The target was PTS sugar transporter subunit IIB from Leuconostoc.

Target sequence: MAIKKIMLACDASATTPLLVATIEKAISAQDKNVMVFATTSPHIDDKILSEQPSIVLLAPQLAYLKGEVKAQTDQVGVPLAVIQLNDFNDMNGERILQLAERFMYR

Starting minibinder sequence: SRKKRFSSSEFRAASKEIIREMKKAAKKGNEKKIFKALLKLVQLLDGFSELSDEAFEALVEFFRPVVLEPEFNEESFKLLEELVEIVIEDN

The predicted pose of the binder on its target:
């Protein structure tokens, strides 16, 4: 029973580790059996193949890539969602985890 | 753009002010203000430069315990001040 993986795609170097930490806090606080990892936009396709995430989350700054990424995620049957701007700006790990869980167990 | 918005001396001064704000909030136990200061710091870092692998790893090691188990002590702030200097040296 492999742990389910949430991929976070975000190009902001210092913001990314803080955002990951807030999601990890929500995972731990709710005792979820999931993990989160981050990648940057050039590596989304490669990381989908290598890590086989259960969901891809795009930072709102990467929303322009949604169509391109959806082509690949549809091929492998992986859900895709864009993080809402307010949740990203507030680094709301709880709401971002809720977004991931809404789609990753379908 | 990759162009810096401000000099290394301006970055150091702004970072010191944010860390001072964070220390004050930590003494009062004001987690909301600590988190707001963290947001200011990451915005400053992202506006200054792209992080080296060394700086990125240091941020991961700093943020995880601070967010997960919020203990704001002198060691944490010393590490953060050292991170600021690493970022300046890389650029």
């Amino acid at each position: 029973m492999a742990i389910k993986k949430i991929m976070l795609a975000c190009d902001a170097s210092a913001t990314t580790p803080l955002l990951v930490a807030t999601i990890e806090k929500a995972i731990s606080a709710q005792d979820k059996n999931v993990m989160v990892f981050a990648t940057t936009s050039p590596h989304i396709d490669d990381k989908i193949l290598s890590e086989q995430p259960s969901i891809v989350l795009l930072a709102p700054q990467l929303a322009y890539l949604k169509g391109e990424v959806k082509a690949q995620t549809d091929q492998v049957g992986v859900p895709l969602a864009v993080i809402q701007l307010n949740d990203f700006n507030d680094m709301n790990g709880e709401r971002i985890l809720q977004l991931a869980e809404r789609f990753m167990y379908r | 753009s990759r162009k810096k918005r401000f000099s290394s001396s301006e970055f150091r001064a702004a970072s010191k002010e944010i860390i001072r704000e964070m220390k004050k909030a930590a003494k009062k136990g004001n987690e909301k203000k600590i988190f707001k200061a963290l947001l200011k710091l990451v915005q400053l870092l992202d506006g200054f430069s792209e992080l080296s692998d060394e700086a990125f790893e240091a941020l991961v090691e700093f943020f995880r315990p601070v967010v997960l188990e919020p203990e704001f002590n002198e060691e944490s702030f010393k590490l953060l001040e050292e991170l600021v200097e690493i970022v300046i040296e890389d650029n």

All structures and outcomes below were predicted by computation and judged at the binding interface, and none was measured.

## Trial 1: position 46

With valine in place of the binder's Asp46, predicted engagement of the target waned sharply. From the binder's second helix, the aspartate had rested against target Ala12 and Ala14 and hydrogen-bonded to the backbone of Ser13, Ala14 and Thr15, as well as to the Thr15 side chain. Valine's side chain cannot form such bonds, which probably explains why the variant could not be placed reliably on the target. The starting design remained the incumbent, the best design so far.

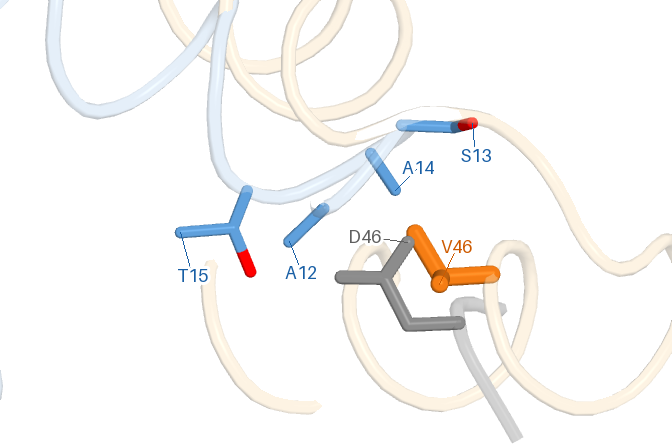
Valine (orange) in place of Asp46 (gray), laid onto the earlier design's pose, with target Ala12, Ser13, Ala14 and Thr15 in blue. The close-ups each come from a single predicted structure, whose polar contacts are dashed; the text counts only contacts that most of the models share.

## Trial 2: positions 46, 63 and 64

This trial combined isoleucine in place of the binder's Asp46, aspartate in place of Phe63 and histidine in place of Arg64. Predicted binding deteriorated severely versus the incumbent, and no dependable bound structure emerged. Besides removing the hydrogen-bonding aspartate, the substitutions altered the third helix, putting a charge where Phe63 had lain against target Pro17 and Leu18 and replacing the arginine that formed a salt bridge with target Glu24. The trial could not apportion the damage, and all three were dropped.

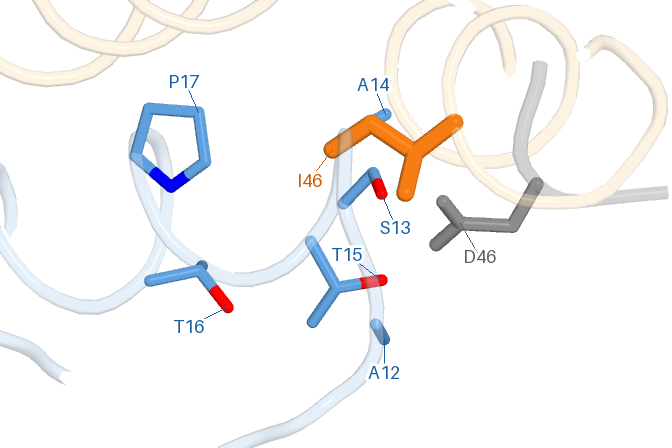
Isoleucine in place of Asp46, laid onto the earlier design's pose, beside target residues Ala12 to Pro17.

## Trial 3: position 39

Isoleucine in place of the binder's Leu39 made predicted binding stronger. Both side chains, on the second helix, leaned against target Met91, so the contacts did not explain the gain. Isoleucine is just as hydrophobic but branches closer to the backbone, and may have fitted the methionine better. This variant became the incumbent.

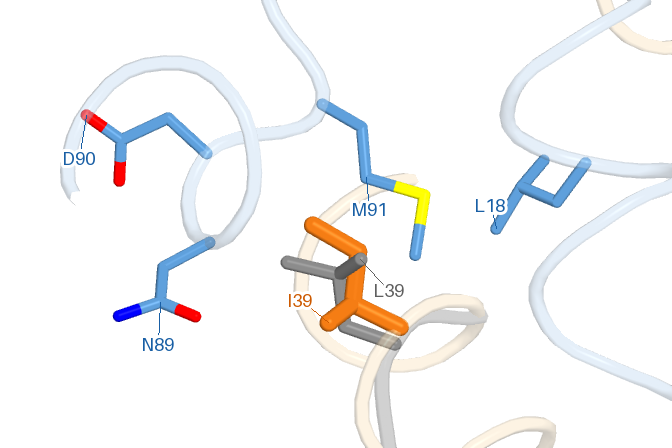
Isoleucine in place of Leu39, near target Leu18, Asn89, Asp90 and Met91.

## Trial 4: position 59

With glutamate in place of the binder's Leu59, modelled engagement of the target fell steeply. The leucine, on the third helix, had covered target Ala14 and Pro17, whereas the variant found no convincing position on the target. Burying a carboxylate against these nonpolar side chains would probably have cost it its water without offering a partner in return. Leu59 stayed.

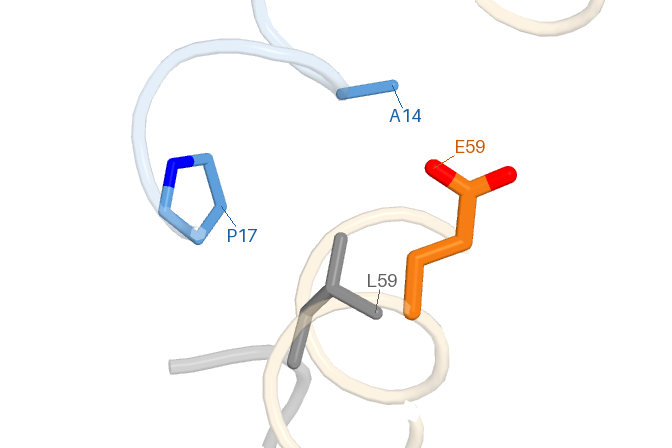
Glutamate in place of Leu59, with target Ala14 and Pro17.

## Trial 5: position 30

Aspartate in place of the binder's Asn30: predicted binding held steady versus the incumbent. Neither residue made lasting contact with the target from this loop, so the added charge apparently had little to act on. The substitution was not kept.

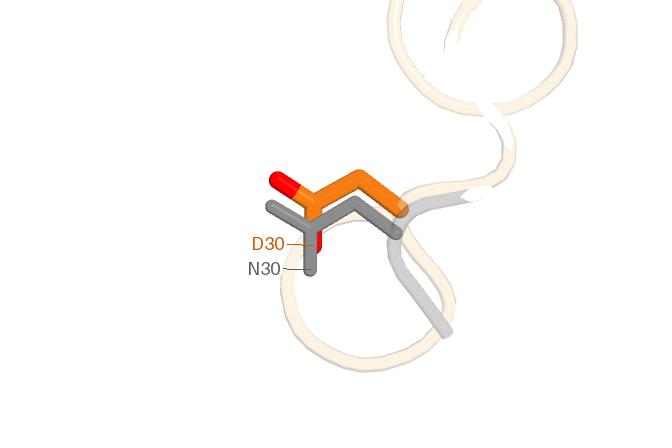
Aspartate in place of Asn30, with no target residue close enough to be drawn.

## Trial 6: position 46

Glutamate in place of the binder's Asp46 made computed binding weaker. The longer side chain kept the aspartate's hydrogen bonds and also touched target Ser13, but the surrounding contacts rearranged. Binder Phe35 lost target Thr22, Leu51 lost Ser13 and Leu59 lost Ala14. Meanwhile, binder Phe56 reached target Ser13, and Leu68 gained contact with Ala21 and a backbone hydrogen bond to Lys25. The carboxylate seemed to suit the site, but its extra reach probably disturbed the fit elsewhere. Asp46 was retained.

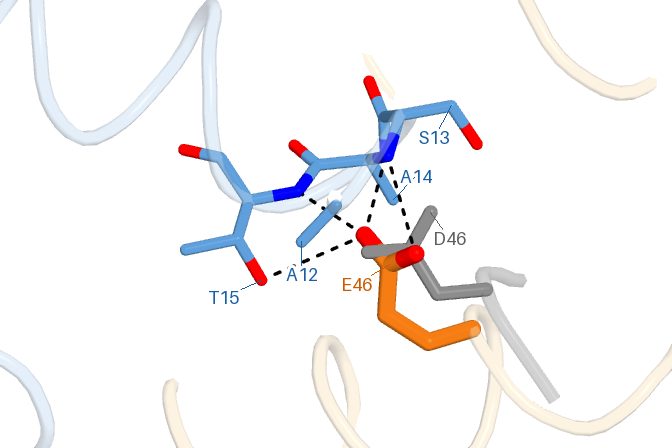
Glutamate in place of Asp46, with target Ala12, Ser13, Ala14 and Thr15.

## Trial 7: position 51

With isoleucine in place of the binder's Leu51, predicted engagement of the target persisted essentially unchanged. This loop residue sat against target Ser13 and Ala14 in either form, and binder Phe56 picked up a contact with Ser13. The site appeared to accept either branching pattern, and the incumbent stood.

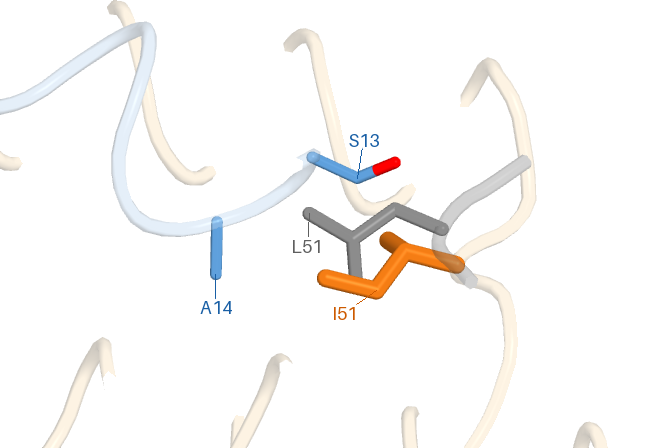
Isoleucine in place of Leu51, beside target Ser13 and Ala14.

## Trial 8: position 63

Tyrosine in place of the binder's Phe63: modelled binding stayed about level with the incumbent. The aromatic ring still lay against target Pro17 and Leu18, and the added hydroxyl gained no hydrogen bond to the target. The ring was presumably what this nonpolar patch needed. Phe63 was kept.

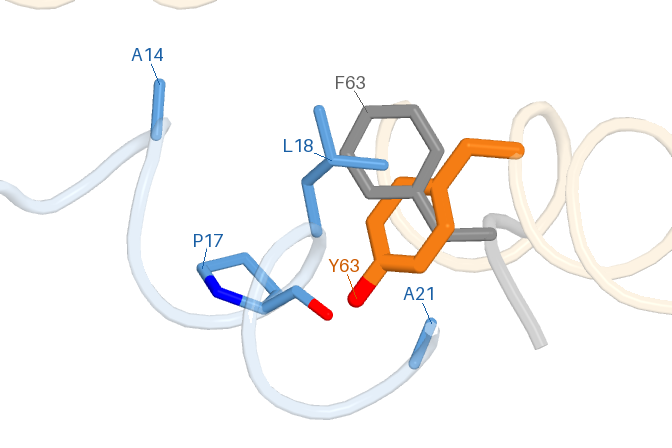
Tyrosine in place of Phe63, with target Ala14, Pro17, Leu18 and Ala21.

## Trial 9: positions 42, 56 and 68

Threonine in place of the binder's Val42, alanine in place of Phe56 and histidine in place of Leu68 together made predicted binding little different. On the second helix, threonine, which is shaped much like valine, preserved the contacts with target Ala14, Thr15 and Leu18. On the third, alanine only grazed target Ser13 and Pro17, where the phenylalanine had pressed against Pro17, and histidine took over the contact with target Lys25.

Binder Asp46 and the backbone of Leu51 each gained a hydrogen bond to target Ser13. The three positions looked tolerant, although gains and losses may have cancelled. None of the substitutions was carried forward.

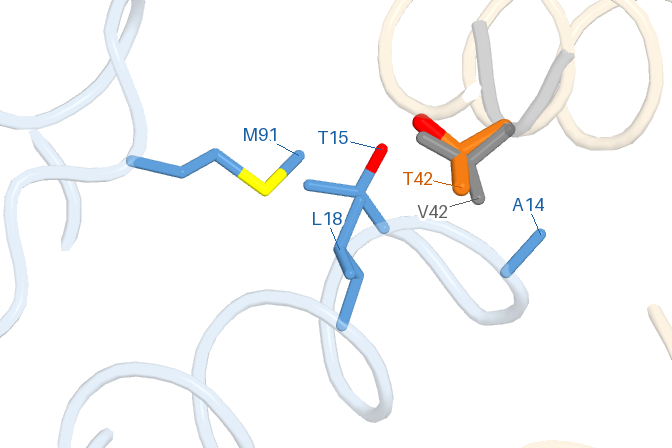
Threonine in place of Val42, with target Ala14, Thr15, Leu18 and Met91.

## Trial 10: positions 39, 46 and 51

With valine in place of the binder's Ile39, glutamate in place of Asp46 and isoleucine in place of Leu51, predicted engagement of the target waned. Valine still touched target Met91 and glutamate kept the hydrogen bonds, but the binder shifted, and residue 51 no longer held against target Ser13 and Ala14. Binder Phe56 moved from target Pro17 to Ser13 and Ala14, and Val67 reached Leu18.

As in trial 6, binder Phe35 lost target Thr22 and Leu59 lost Ala14. That made glutamate a plausible cause of the decline, although valine's share was not isolated. The incumbent was unchanged.

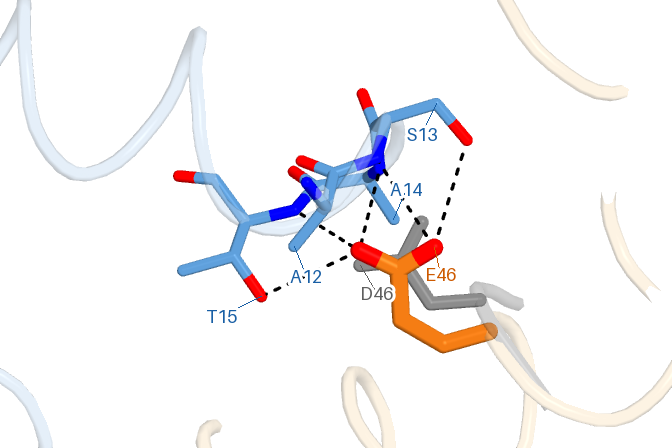
Glutamate in place of Asp46, beside target residues Ala12 to Thr15.

## Trial 11: position 46

Tyrosine in place of the binder's Asp46: computed binding deteriorated drastically versus the incumbent, and the variant's placement was uncertain. Target Ala14 and Thr15 lie at the start of a helix, where exposed backbone amides typically welcome a negatively charged group. A neutral hydroxyl on a bulky ring was probably no substitute for the compact carboxylate that had bonded there. Tyrosine was set aside.

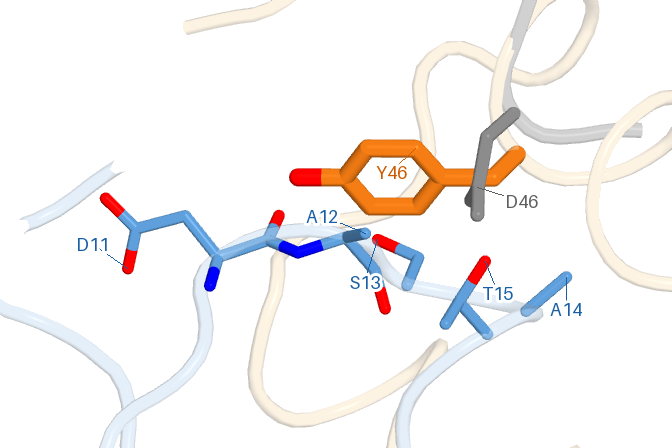
Tyrosine in place of Asp46, laid onto the earlier design's pose, near target residues Asp11 to Thr15.

## Trial 12: position 46

Isoleucine in place of the binder's Asp46, this time alone, made predicted binding far weaker, with no trustworthy model of the complex. Like valine, it offered only hydrocarbon to the polar groups of target Ser13, Ala14 and Thr15. It could therefore have accounted for the result of trial 2 by itself, leaving the other two substitutions there unjudged. Asp46 again stayed.

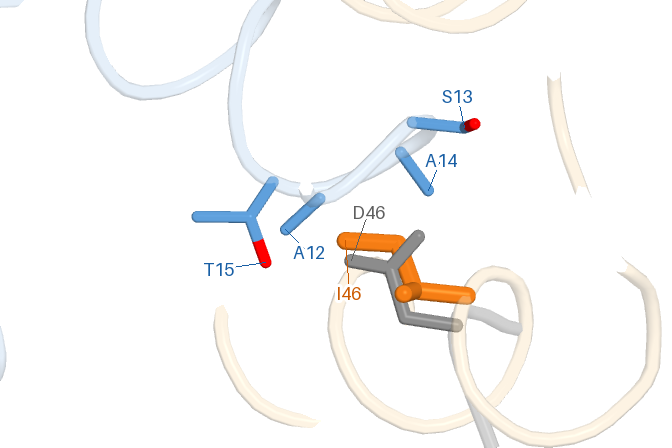
Isoleucine in place of Asp46, laid onto the earlier design's pose, with target Ala12, Ser13, Ala14 and Thr15.

## Trial 13: position 35

With leucine in place of the binder's Phe35, modelled engagement of the target intensified. The phenylalanine, on the second helix, had lain against target Leu18, Thr22 and Met91, whereas leucine only brushed these and Asp90. Elsewhere, binder Glu31 formed a salt bridge with target Lys25, and Phe56 touched Ser13. Since direct contact had diminished, the gain may have come from the smaller side chain letting the binder settle more comfortably. This variant, carrying Leu35 and Ile39, became the incumbent.

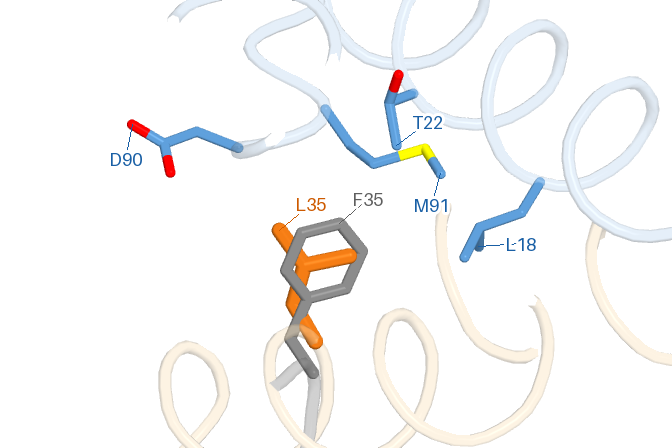
Leucine in place of Phe35, with target Leu18, Thr22, Asp90 and Met91.

## Trial 14: position 68

Valine in place of the binder's Leu68: predicted binding held roughly steady versus the incumbent. The leucine had reached target Glu24 and Lys25, but the shorter valine made no consistent contact, and binder Phe56 slipped off target Ser13. In keeping with trial 9, the leucine's contacts seemed to contribute little. Valine was not adopted.

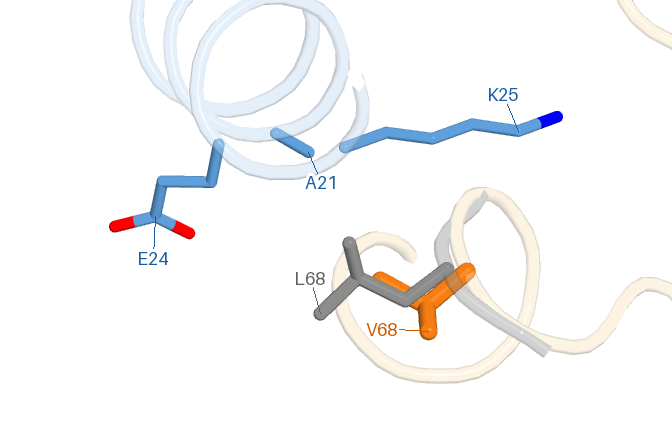
Valine in place of Leu68, near target Ala21, Glu24 and Lys25.

## Trial 15: position 64

Leucine in place of the binder's Arg64 made computed binding much weaker, and the variant could not be positioned with any certainty. The arginine had formed a salt bridge with target Glu24. An uncharged, hydrophobic side chain presumably left that carboxylate without a favorable neighbor. Arg64 was retained.

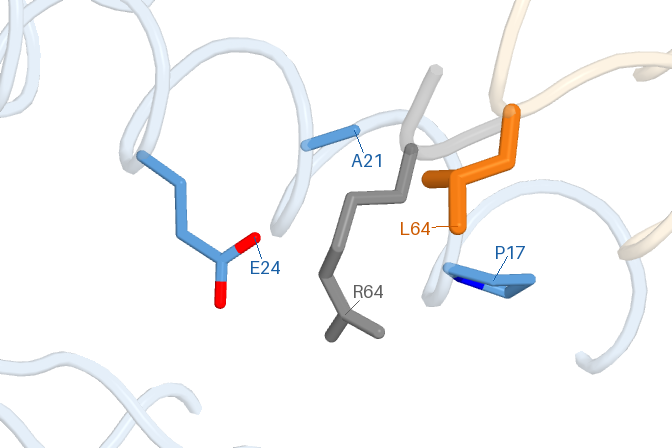
Leucine in place of Arg64, with target Pro17, Ala21 and Glu24.

## Trial 16: position 64

With lysine in place of the binder's Arg64, predicted engagement of the target remained much the same. Lysine made only slight contact with target Glu24, where arginine had formed a salt bridge, and binder Phe56 lost target Ser13. Set beside the leucine result, this suggested that a positive charge nearby mattered more than a close ion pair. The incumbent kept its arginine.

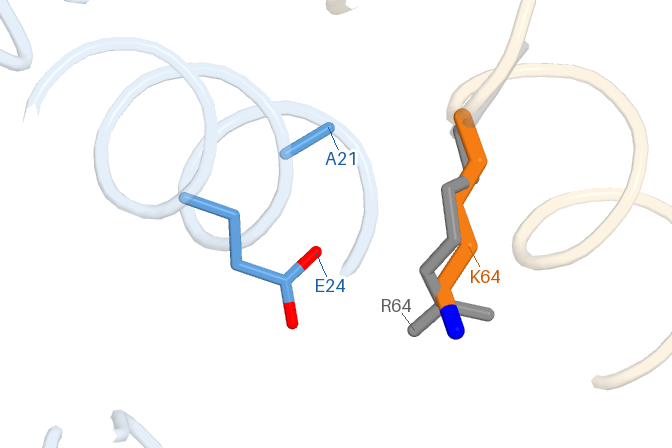
Lysine in place of Arg64, near target Ala21 and Glu24.

## Trial 17: positions 42, 70 and 80

This trial combined alanine in place of the binder's Val42, glutamate in place of Pro70 and alanine in place of Leu80. Predicted binding improved greatly over the incumbent. Alanine at 42 kept the contact with target Ala14 but gave up Thr15 and Leu18. In a loop where proline had made no lasting contact, Glu70 lay against target Lys25 and formed a salt bridge with it. Position 80, on the fourth helix, had no regular contact with the target before or after.

Binder Phe63 gained target Ala21, while Glu31 lost its bridge to Lys25, Phe56 lost Ser13 and Val60 lost Pro17. The new ion pair and the reduced bulk at 42 were both plausible contributors, but no substitution here was tested alone. All three were carried forward.

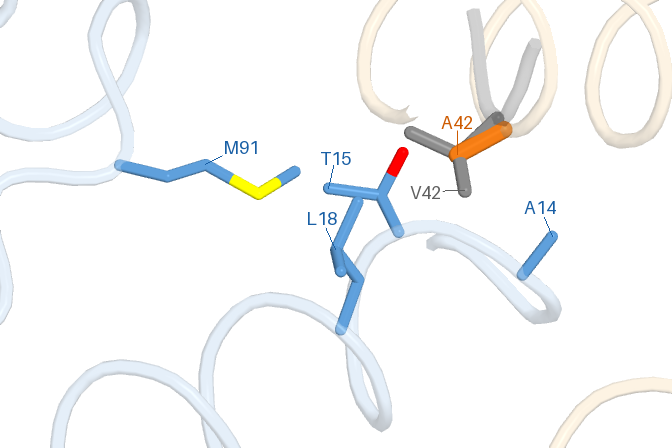
Alanine in place of Val42, with target Ala14, Thr15, Leu18 and Met91.

## The final design

The trial 17 variant was the best overall, with a confidently modelled interface and far better predicted binding than the starting design. It differed from the start at Leu35, Ile39, Ala42, Glu70 and Ala80.

Final sequence: SRKKRFSSSEFRAASKEIIREMKKAAKKGNEKKILKALIKLAQLLDGFSELSDEAFEALVEFFRPVVLEEEFNEESFKLAEELVEIVIEDN

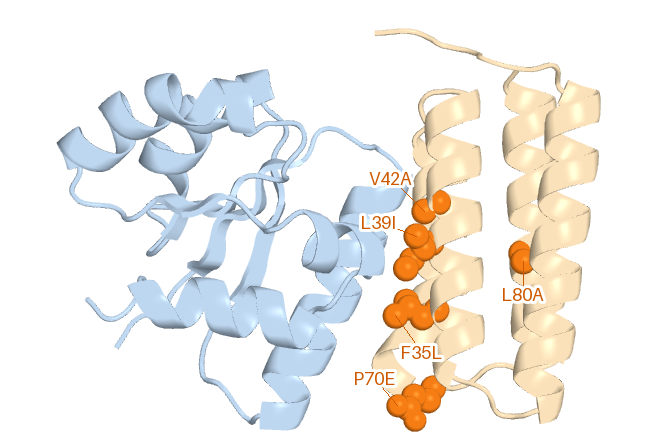
The whole final complex, with the target in pale blue, the binder in pale orange and the side chains that differ from the start as orange spheres.

## What the target wants from a binder

Above all, the predictions favored a short carboxylate at binder position 46, hydrogen-bonded to target Ser13, Ala14 and Thr15. They also favored nonpolar cover for the target helix that begins there. Binder Ala42, Leu45, Leu51 and Leu59 surrounded target Ala14, an aromatic ring at 63 spanned Pro17, Leu18 and Ala21, and Leu38, Phe56 and Val67 extended the patch. Beside target Met91, isoleucine was preferred to leucine at binder position 39. More bulk was not always better: leucine outdid phenylalanine at 35, and the best design had alanine at 42.

Farther along the target helix, the predictions favored complementary charges, with arginine or lysine at binder position 64 near target Glu24. An acidic partner for target Lys25 accompanied two of the gains, first binder Glu31 and then Glu70, although its effect was never isolated. Binder positions 30 and 68 appeared forgiving.

The changes to avoid, by these predictions, were a hydrophobic or aromatic side chain at binder position 46, a buried acid at 59 and a hydrophobic replacement for the positive charge at 64. Lengthening Asp46 to glutamate was less damaging but still unfavorable.